# Mutational analysis of a minibinder against a Desulfovibrionales cytoplasmic protein

The target is a cytoplasmic protein from Desulfovibrionales, or possibly one domain of it.

Target sequence: MSKTALFAFNGEPMCFMHVLLNAWDLHERGETVRVVVEGKATALLPELVNETHFMHALYAKVVDAGLLAGACRACSGKMGVLGAVRANNIPLLDEMQGHPAVGMYQDAGYRVLMM

Starting 79-residue binder: SLKEDLRFFKMLAKKTREEYRNMSREELIDLIDRQYKIMGFPGVGRFIVKDFTKEKLVNELKIQGKANSKKYKKLIAAQ

Here is the predicted structure of the unmutated complex.
Amino acid sequence: MSKTALFAFNGEPMCFMHVLLNAWDLHERGETVRVVVEGKATALLPELVNETHFMHALYAKVVDAGLLAGACRACSGKMGVLGAVRANNIPLLDEMQGHPAVGMYQDAGYRVLMM
Amino acid sequence: SLKEDLRFFKMLAKKTREEYRNMSREELIDLIDRQYKIMGFPGVGRFIVKDFTKEKLVNELKIQGKANSKKYKKLIAAQ
Repeated sequence: MSKTALFAFNGEPMCFMHVLLNAWDLHERGETVRVVVEGKATALLPELVNETHFMHALYAKVVDAGLLAGACRACSGKMGVLGAVRANNIPLLDEMQGHPAVGMYQDAGYRVLMM
Repeated sequence: SLKEDLRFFKMLAKKTREEYRNMSREELIDLIDRQYKIMGFPGVGRFIVKDFTKEKLVNELKIQGKANSKKYKKLIAAQ
């Protein structure tokens, strides 16, 4: 069974939308999928949890299917969204000095895409 | 144009939940897909909501119709 980890760094909404679209498509194909949110993309999370956001329906599908691994703790702090991330029960990832580690996913057999 | 898009979103916001419930499931999906097409993403709306119940489709149209009306009013005002 194929495993894919999608690391979303870019804070542009269209870029993040493609991360979510591919996460869902890969999931429908039967892959194990994890979405890791870091960098400026963490700033999108407070808006994405809001029903009024145009990506919310897609975001909710990804979260409800268990595909969201979490958000970078250090980046969430830097972007000022740490409280919102915690309040919405989004896991905080800090395996590598406060950041998620690509190596952890590679060690677990994931293909890693940086988006 | 932005004015045509705003007219569409205003129509979505004005339509009552009961009026939406009287529409077919496919018509509701088409309206959602048109919202995404206006934003530059043809076909994506259908992809996202293809497994939604009718009630979820109605709810999405009410929420997004209102939100997009506000958004597009601001976009026009900023020109």

The target site comprises helical residues M14, M17, H18, L21, W24, D25, E28, A57, L58 and K61, and a loop spanning E51, T52, H53 and F54. All structures and binding changes are predicted, not measured. Each design mutates the reference, the best binder so far.

## Design 1: N22→K, M39→L, A67→V

Binder M39 (helix 3) packs against target F54, and A67 (helix 5) against target T52; N22 (helix 2) makes no steady contact. With these mutations, engagement will likely be impaired, so the reference stands. Both contacts persist, and binder F41 gains target F54. The contacts do not explain the loss, although valine may fit less easily beside the target loop.

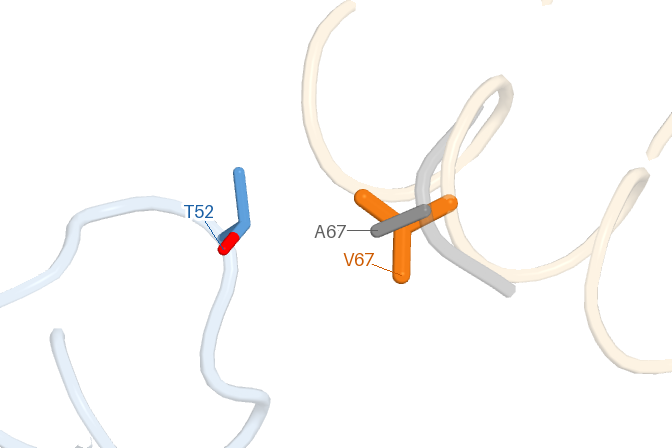
A67→V beside target T52, with the old side chain gray, the new one orange and target residues blue. Dashes in these pictures mark polar contacts in a single prediction; some don't hold up in repeat predictions, and the text doesn't count them.

## Design 2: F47→S, I48→Q, E60→M

In binder helix 4, F47 covers target L21, W24 and D25, while I48 packs against target A57 and L58 and hydrogen-bonds through its backbone to target K61. Binder E60 grazes target A57. Once these mutations are introduced, the predicted interaction weakens sharply, and they are discarded. No reliable pose emerges, plausibly because polar residues replace two central hydrophobic ones.

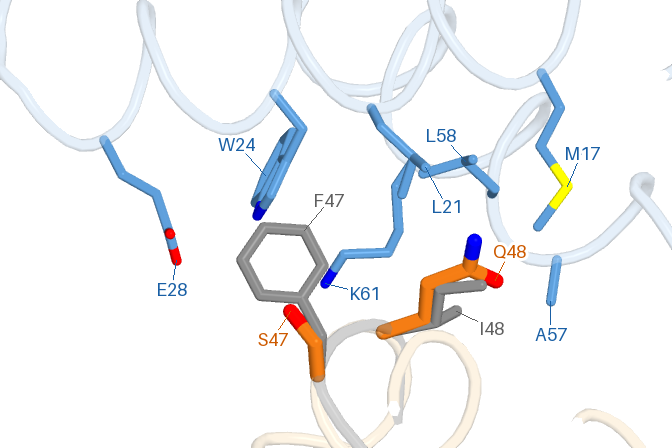
I48→Q and F47→S, overlaid on the reference pose, with target L21, W24, A57 and L58.

## Design 3: N59→Y, I63→N, Q64→T

In binder helix 5, N59 has no steady partner, I63 rests on target E51 and T52, and Q64 hydrogen-bonds to the backbone of target E51, T52 and H53. This variant falls far below the reference in predicted binding and is dropped. Y59 and N63 each hydrogen-bond to target E51, but T64 loses steady contact. The new bonds apparently cannot replace isoleucine's packing and glutamine's reach.

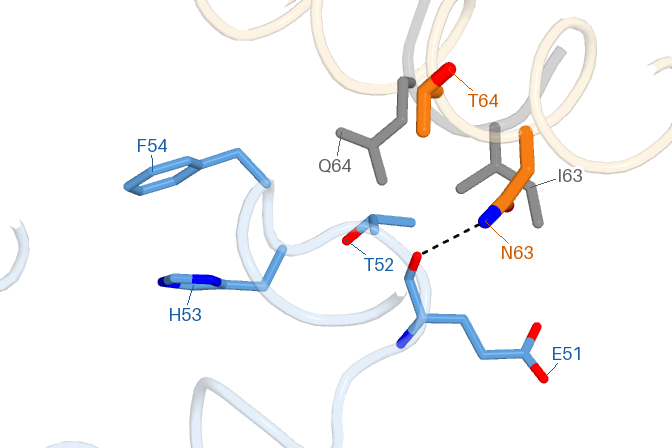
I63→N and Q64→T beside target E51, T52, H53 and F54.

## Design 4: Y36→W, F41→Y, F52→Q

Binder Y36 (helix 3) contacts target M17 and hydrogen-bonds to the target F54 backbone. In binder loops, F41 touches target M14 and M17, and F52 touches target A57 and K61. The mutations seem to leave predicted affinity intact, and the reference stays. W36 trades the hydrogen bond for packing on target F54, Y41 keeps both methionine contacts, and Q52 only brushes target A57. Retaining aromatic rings at 36 and 41 may suffice.

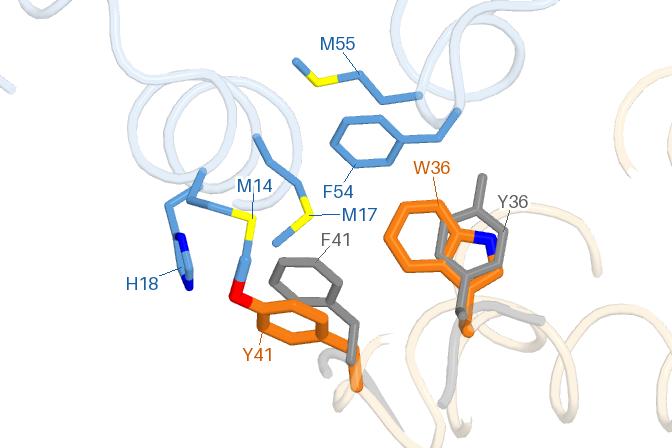
F41→Y and Y36→W near target M14, M17 and F54.

## Design 5: N22→K, V44→A, N59→R

Binder V44 (helix 4) packs against target L21; N22 and N59 lack steady contacts. If the binder takes on these mutations, engagement will likely be enhanced, making this the new reference. R59 forms a salt bridge with target E51, A44 lightly touches target M17 and L21, and K22 remains unengaged. Binder F41 gains target F54, while binder F52 loses target A57. Charge pairing or a closer fit could contribute; neither is isolated.

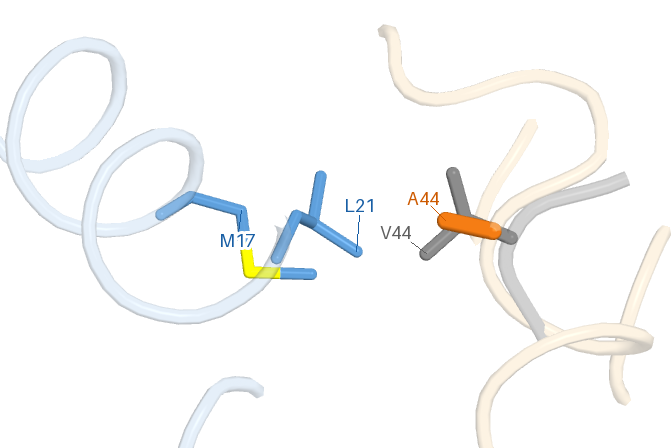
V44→A beside target M17 and L21.

## Design 6: M39→L, E60→F, N68→Q

Binder M39 lies against target F54. In helix 5, E60 scarcely reaches target A57, and N68 has no steady partner. With these mutations introduced, the predicted interaction strengthens, and all are carried forward. L39 retains its contact, F60 packs onto target A57, and Q68 skims target T52 and F54. Binder Q64 regains its bond to the target H53 backbone. Phenylalanine plausibly suits a nonpolar neighbor better than glutamate does, though credit cannot be assigned.

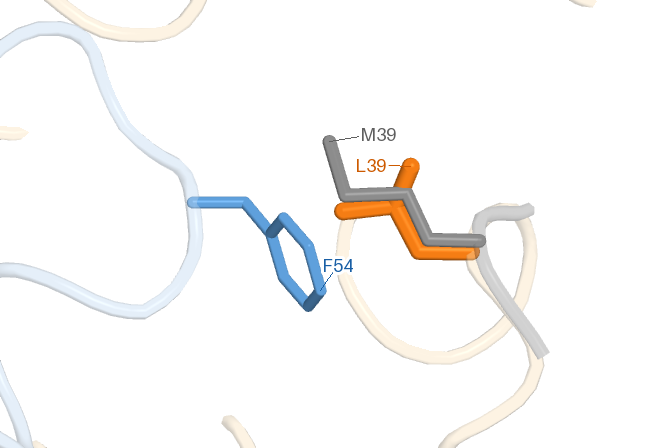
M39→L beside target F54.

## Design 7: Y20→L, M23→L, Y72→F

Binder Y20 (helix 2), M23 (loop) and Y72 (helix 5) make no steady target contact. The variant roughly matches the reference in predicted binding and is not adopted. The replacements also stay off the interface, which probably explains the tolerance.

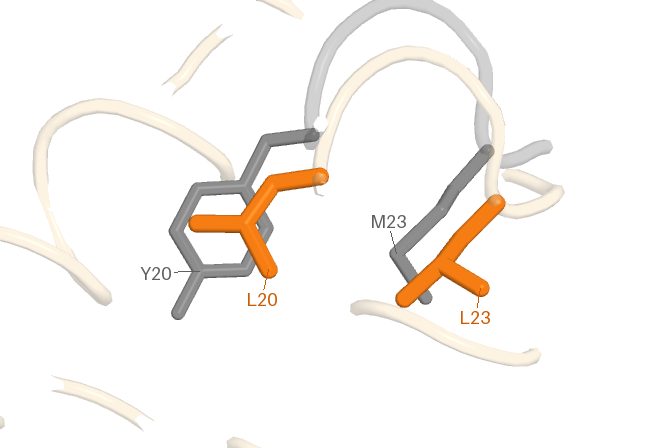
Y20→L and M23→L, with no target residue close enough to draw.

## Design 8: Y36→F, F41→E, R59→Y

Binder Y36 contacts target M17 and the F54 backbone, F41 now spans target M14, M17, H18 and F54, and R59 pairs with target E51. These mutations seem to diminish predicted affinity greatly and are discarded. F36 loses the hydrogen bond. E41 bonds to target H18 but loses target F54, and Y59 replaces the salt bridge with a hydrogen bond and packing. A carboxylate against two methionines is a likely liability.

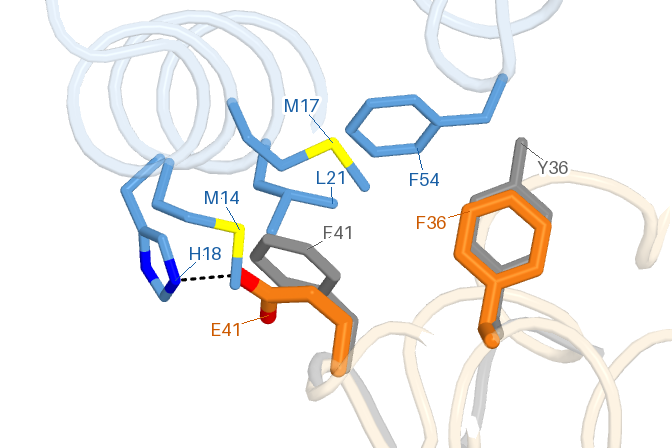
F41→E and Y36→F near target M14, M17, H18 and F54.

## Design 9: F47→Y, I63→N, A67→H

Binder F47 covers target L21, W24 and D25, I63 meets target E51 and T52, and A67 touches target T52. With these mutations, engagement will likely be severely impaired; the reference holds. Y47 loses target D25, N63 keeps only glancing contacts, and H67 still meets target T52. Binder Q64 loses its bonds to target E51 and H53, suggesting that helix 5 sits less well on the loop.

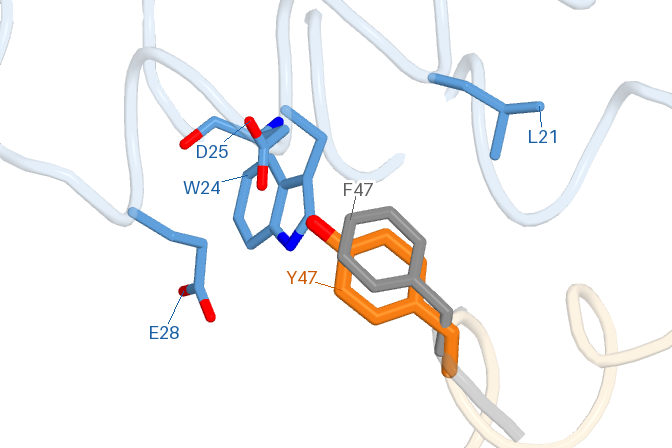
F47→Y beside target L21, W24, D25 and E28.

## Design 10: F41→H, R59→K, I63→G

Binder F41 occupies the target patch of M14, M17, H18 and F54, while R59 and I63 both engage target E51, and I63 also T52. Once these are mutated, the predicted interaction weakens greatly, and the variant is dropped. H41 retains only the methionines, K59 forms no steady salt bridge, and G63 hardly reaches target T52. Binder Q64 loses the same bonds again, perhaps because I63 normally steadies it.

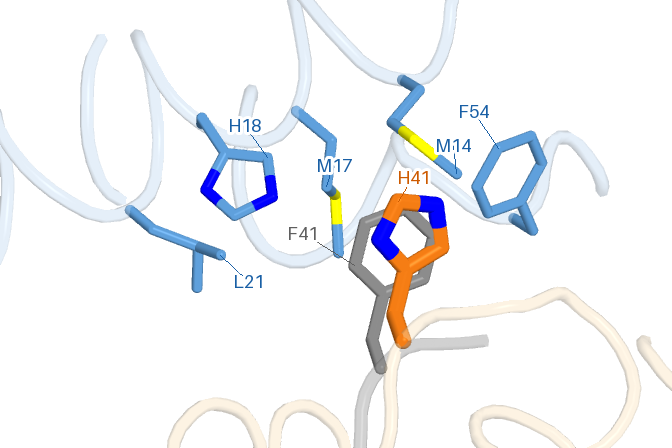
F41→H near target M14, M17, H18 and F54.

## Design 11: Y36→F, I63→G, A67→F

Binder Y36 contacts target M17 and the F54 backbone, while I63 and A67 flank target T52. This variant substantially underperforms the reference in predicted binding and is set aside. F36 lacks the hydrogen-bonding hydroxyl, G63 loses contact, and F67 touches target T52. Binder Q64 again detaches from target E51 and H53. Added bulk at 67 apparently cannot compensate for these losses.

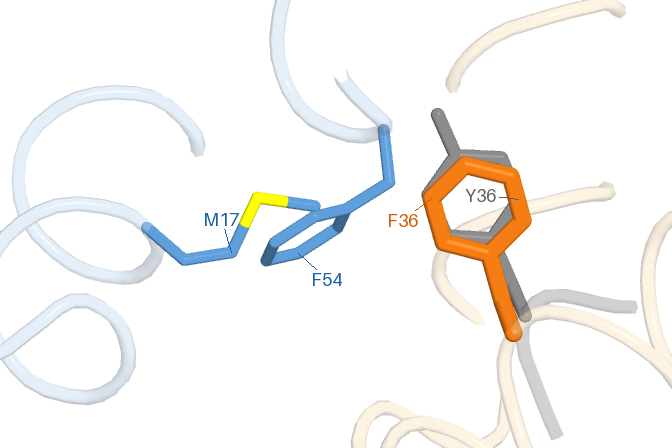
Y36→F beside target M17 and F54.

## Design 12: F41→Y, I48→F, D51→A

Binder F41 sits on the target's methionine patch, I48 contacts target A57, L58 and K61, and loop residue D51 forms a salt bridge with target K61. The mutations seem to reduce predicted affinity drastically and are not retained. The model finds no dependable pose. Since design 4 tolerates F41→Y, crowding at 48 or the removed charge at 51 is the likelier cause.

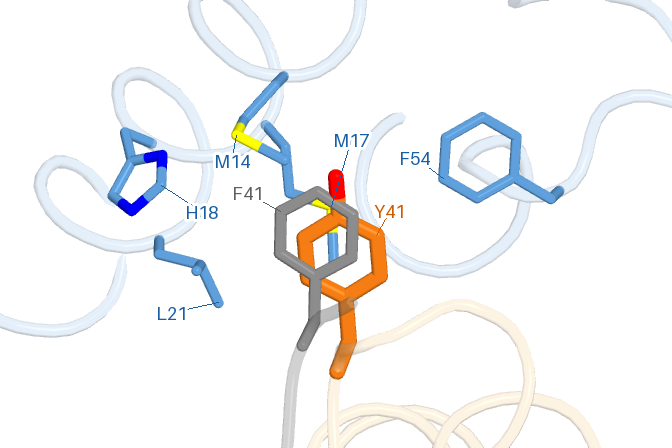
F41→Y near target M14, M17, H18 and F54.

## Design 13: K15→M, M23→L, T53→S

Binder loop residues K15, M23 and T53 have no steady target partners. If the binder takes on these mutations, engagement will likely be preserved, and the reference is unchanged. None creates a contact, consistent with positions outside the interface.

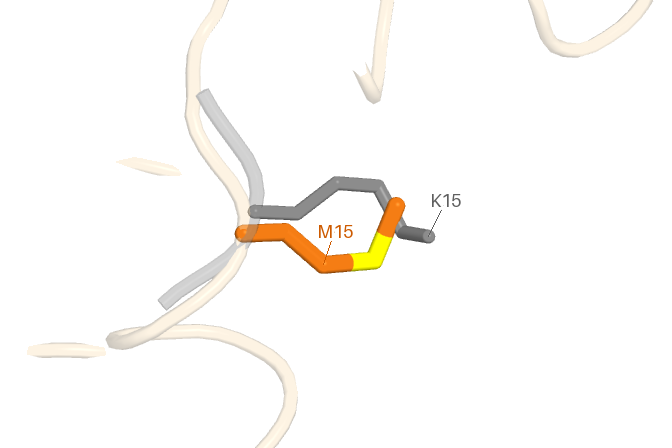
K15→M, with no target residue within drawing range.

## Design 14: K3→R, R59→N, K71→E

Binder R59 pairs with target E51; K3 (helix 1) and K71 (helix 5) make no steady contact. After these mutations, the predicted interaction persists essentially unaltered, and the reference remains. N59 only grazes target E51, and the others stay unengaged. The salt bridge therefore appears dispensable, which cautions against crediting it for design 5.

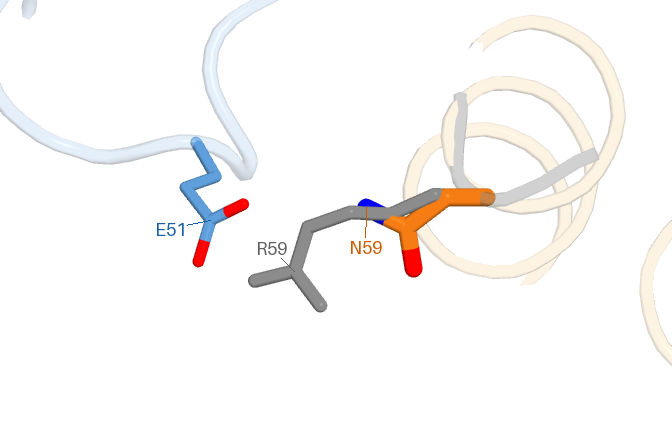
R59→N beside target E51.

## Design 15: Q35→M, S69→A, Y72→F

Binder Q35 (helix 3), S69 and Y72 (helix 5) lack steady target contacts. This variant outperforms the reference in predicted binding and replaces it. The new residues also lack contacts, but binder Y36 now packs against target F54. The effect may be indirect, through helix stability or internal packing. Y72→F also appears in the neutral design 7, tentatively pointing toward the other two mutations.

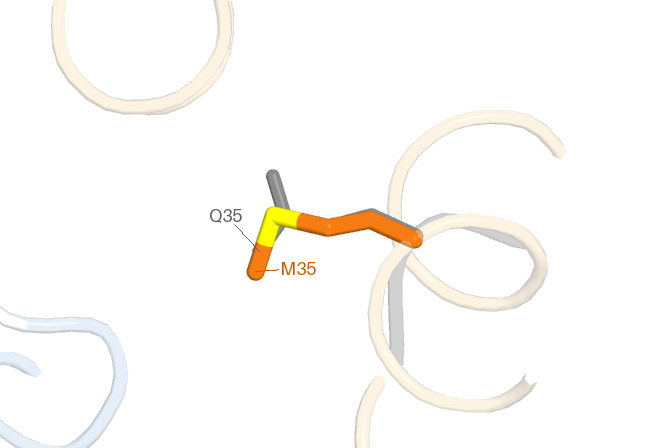
Q35→M, with no target residue near enough to draw.

## Design 16: L39→I, I63→T, Q64→M

Binder L39 touches target F54, I63 rests on target E51 and T52, and Q64 bonds to the target loop backbone. These mutations seem to diminish predicted affinity and are discarded. I39 keeps its contact, T63 retains only target T52, and M64 packs against target T52 and F54. Methionine cannot reproduce the amide's hydrogen bonds, which probably contributes.

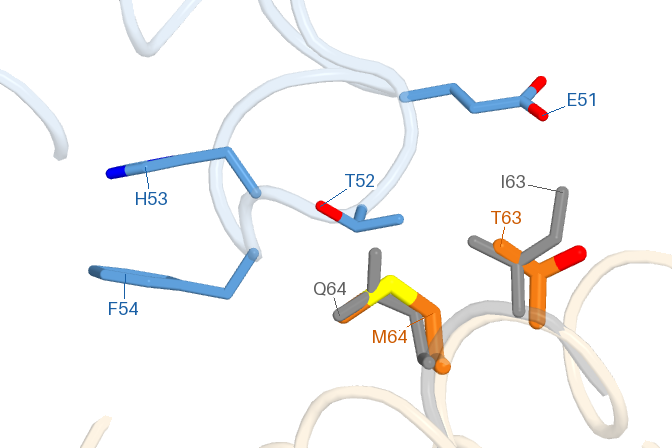
Q64→M and I63→T beside target E51, T52, H53 and F54.

## Final design and target preferences

Design 15 is the best overall, with a confidently modelled interface and far better predicted binding than the start. It carries N22→K, Q35→M, M39→L, V44→A, N59→R, E60→F, N68→Q, S69→A and Y72→F.

Final sequence: SLKEDLRFFKMLAKKTREEYRKMSREELIDLIDRMYKILGFPGAGRFIVKDFTKEKLVRFLKIQGKAQAKKFKKLIAAQ

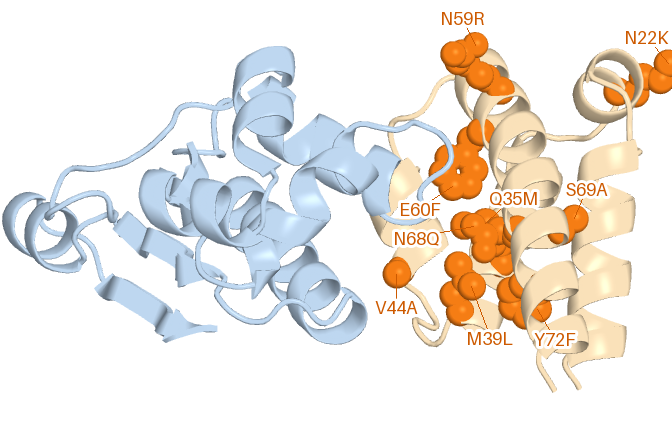
The final complex, with the target pale blue, the binder pale orange and side chains differing from the start as orange spheres.

The predictions favor hydrophobic coverage of the target helices: aromatic binder residues at 36 (Y or W) and 41 (F or Y) over target M14, M17 and F54, with F47 over target L21 and W24 and I48 over target A57 and L58. Binder L39 and F60 extend this packing. At the target loop, they favor binder I63 for packing, Q64 for backbone hydrogen bonds and a small residue at 67.

Binder K50, D51 and R59 pair with target E28, K61 and E51, respectively, although the first pair is untested and the last appears optional. Because mutations come in groups, individual effects remain inferences. The predictions disfavor removing the hydroxyl of binder Y36, placing glutamate or histidine at 41, replacing F47 or I48, shrinking or polarizing I63, losing the Q64 amide, and enlarging A67.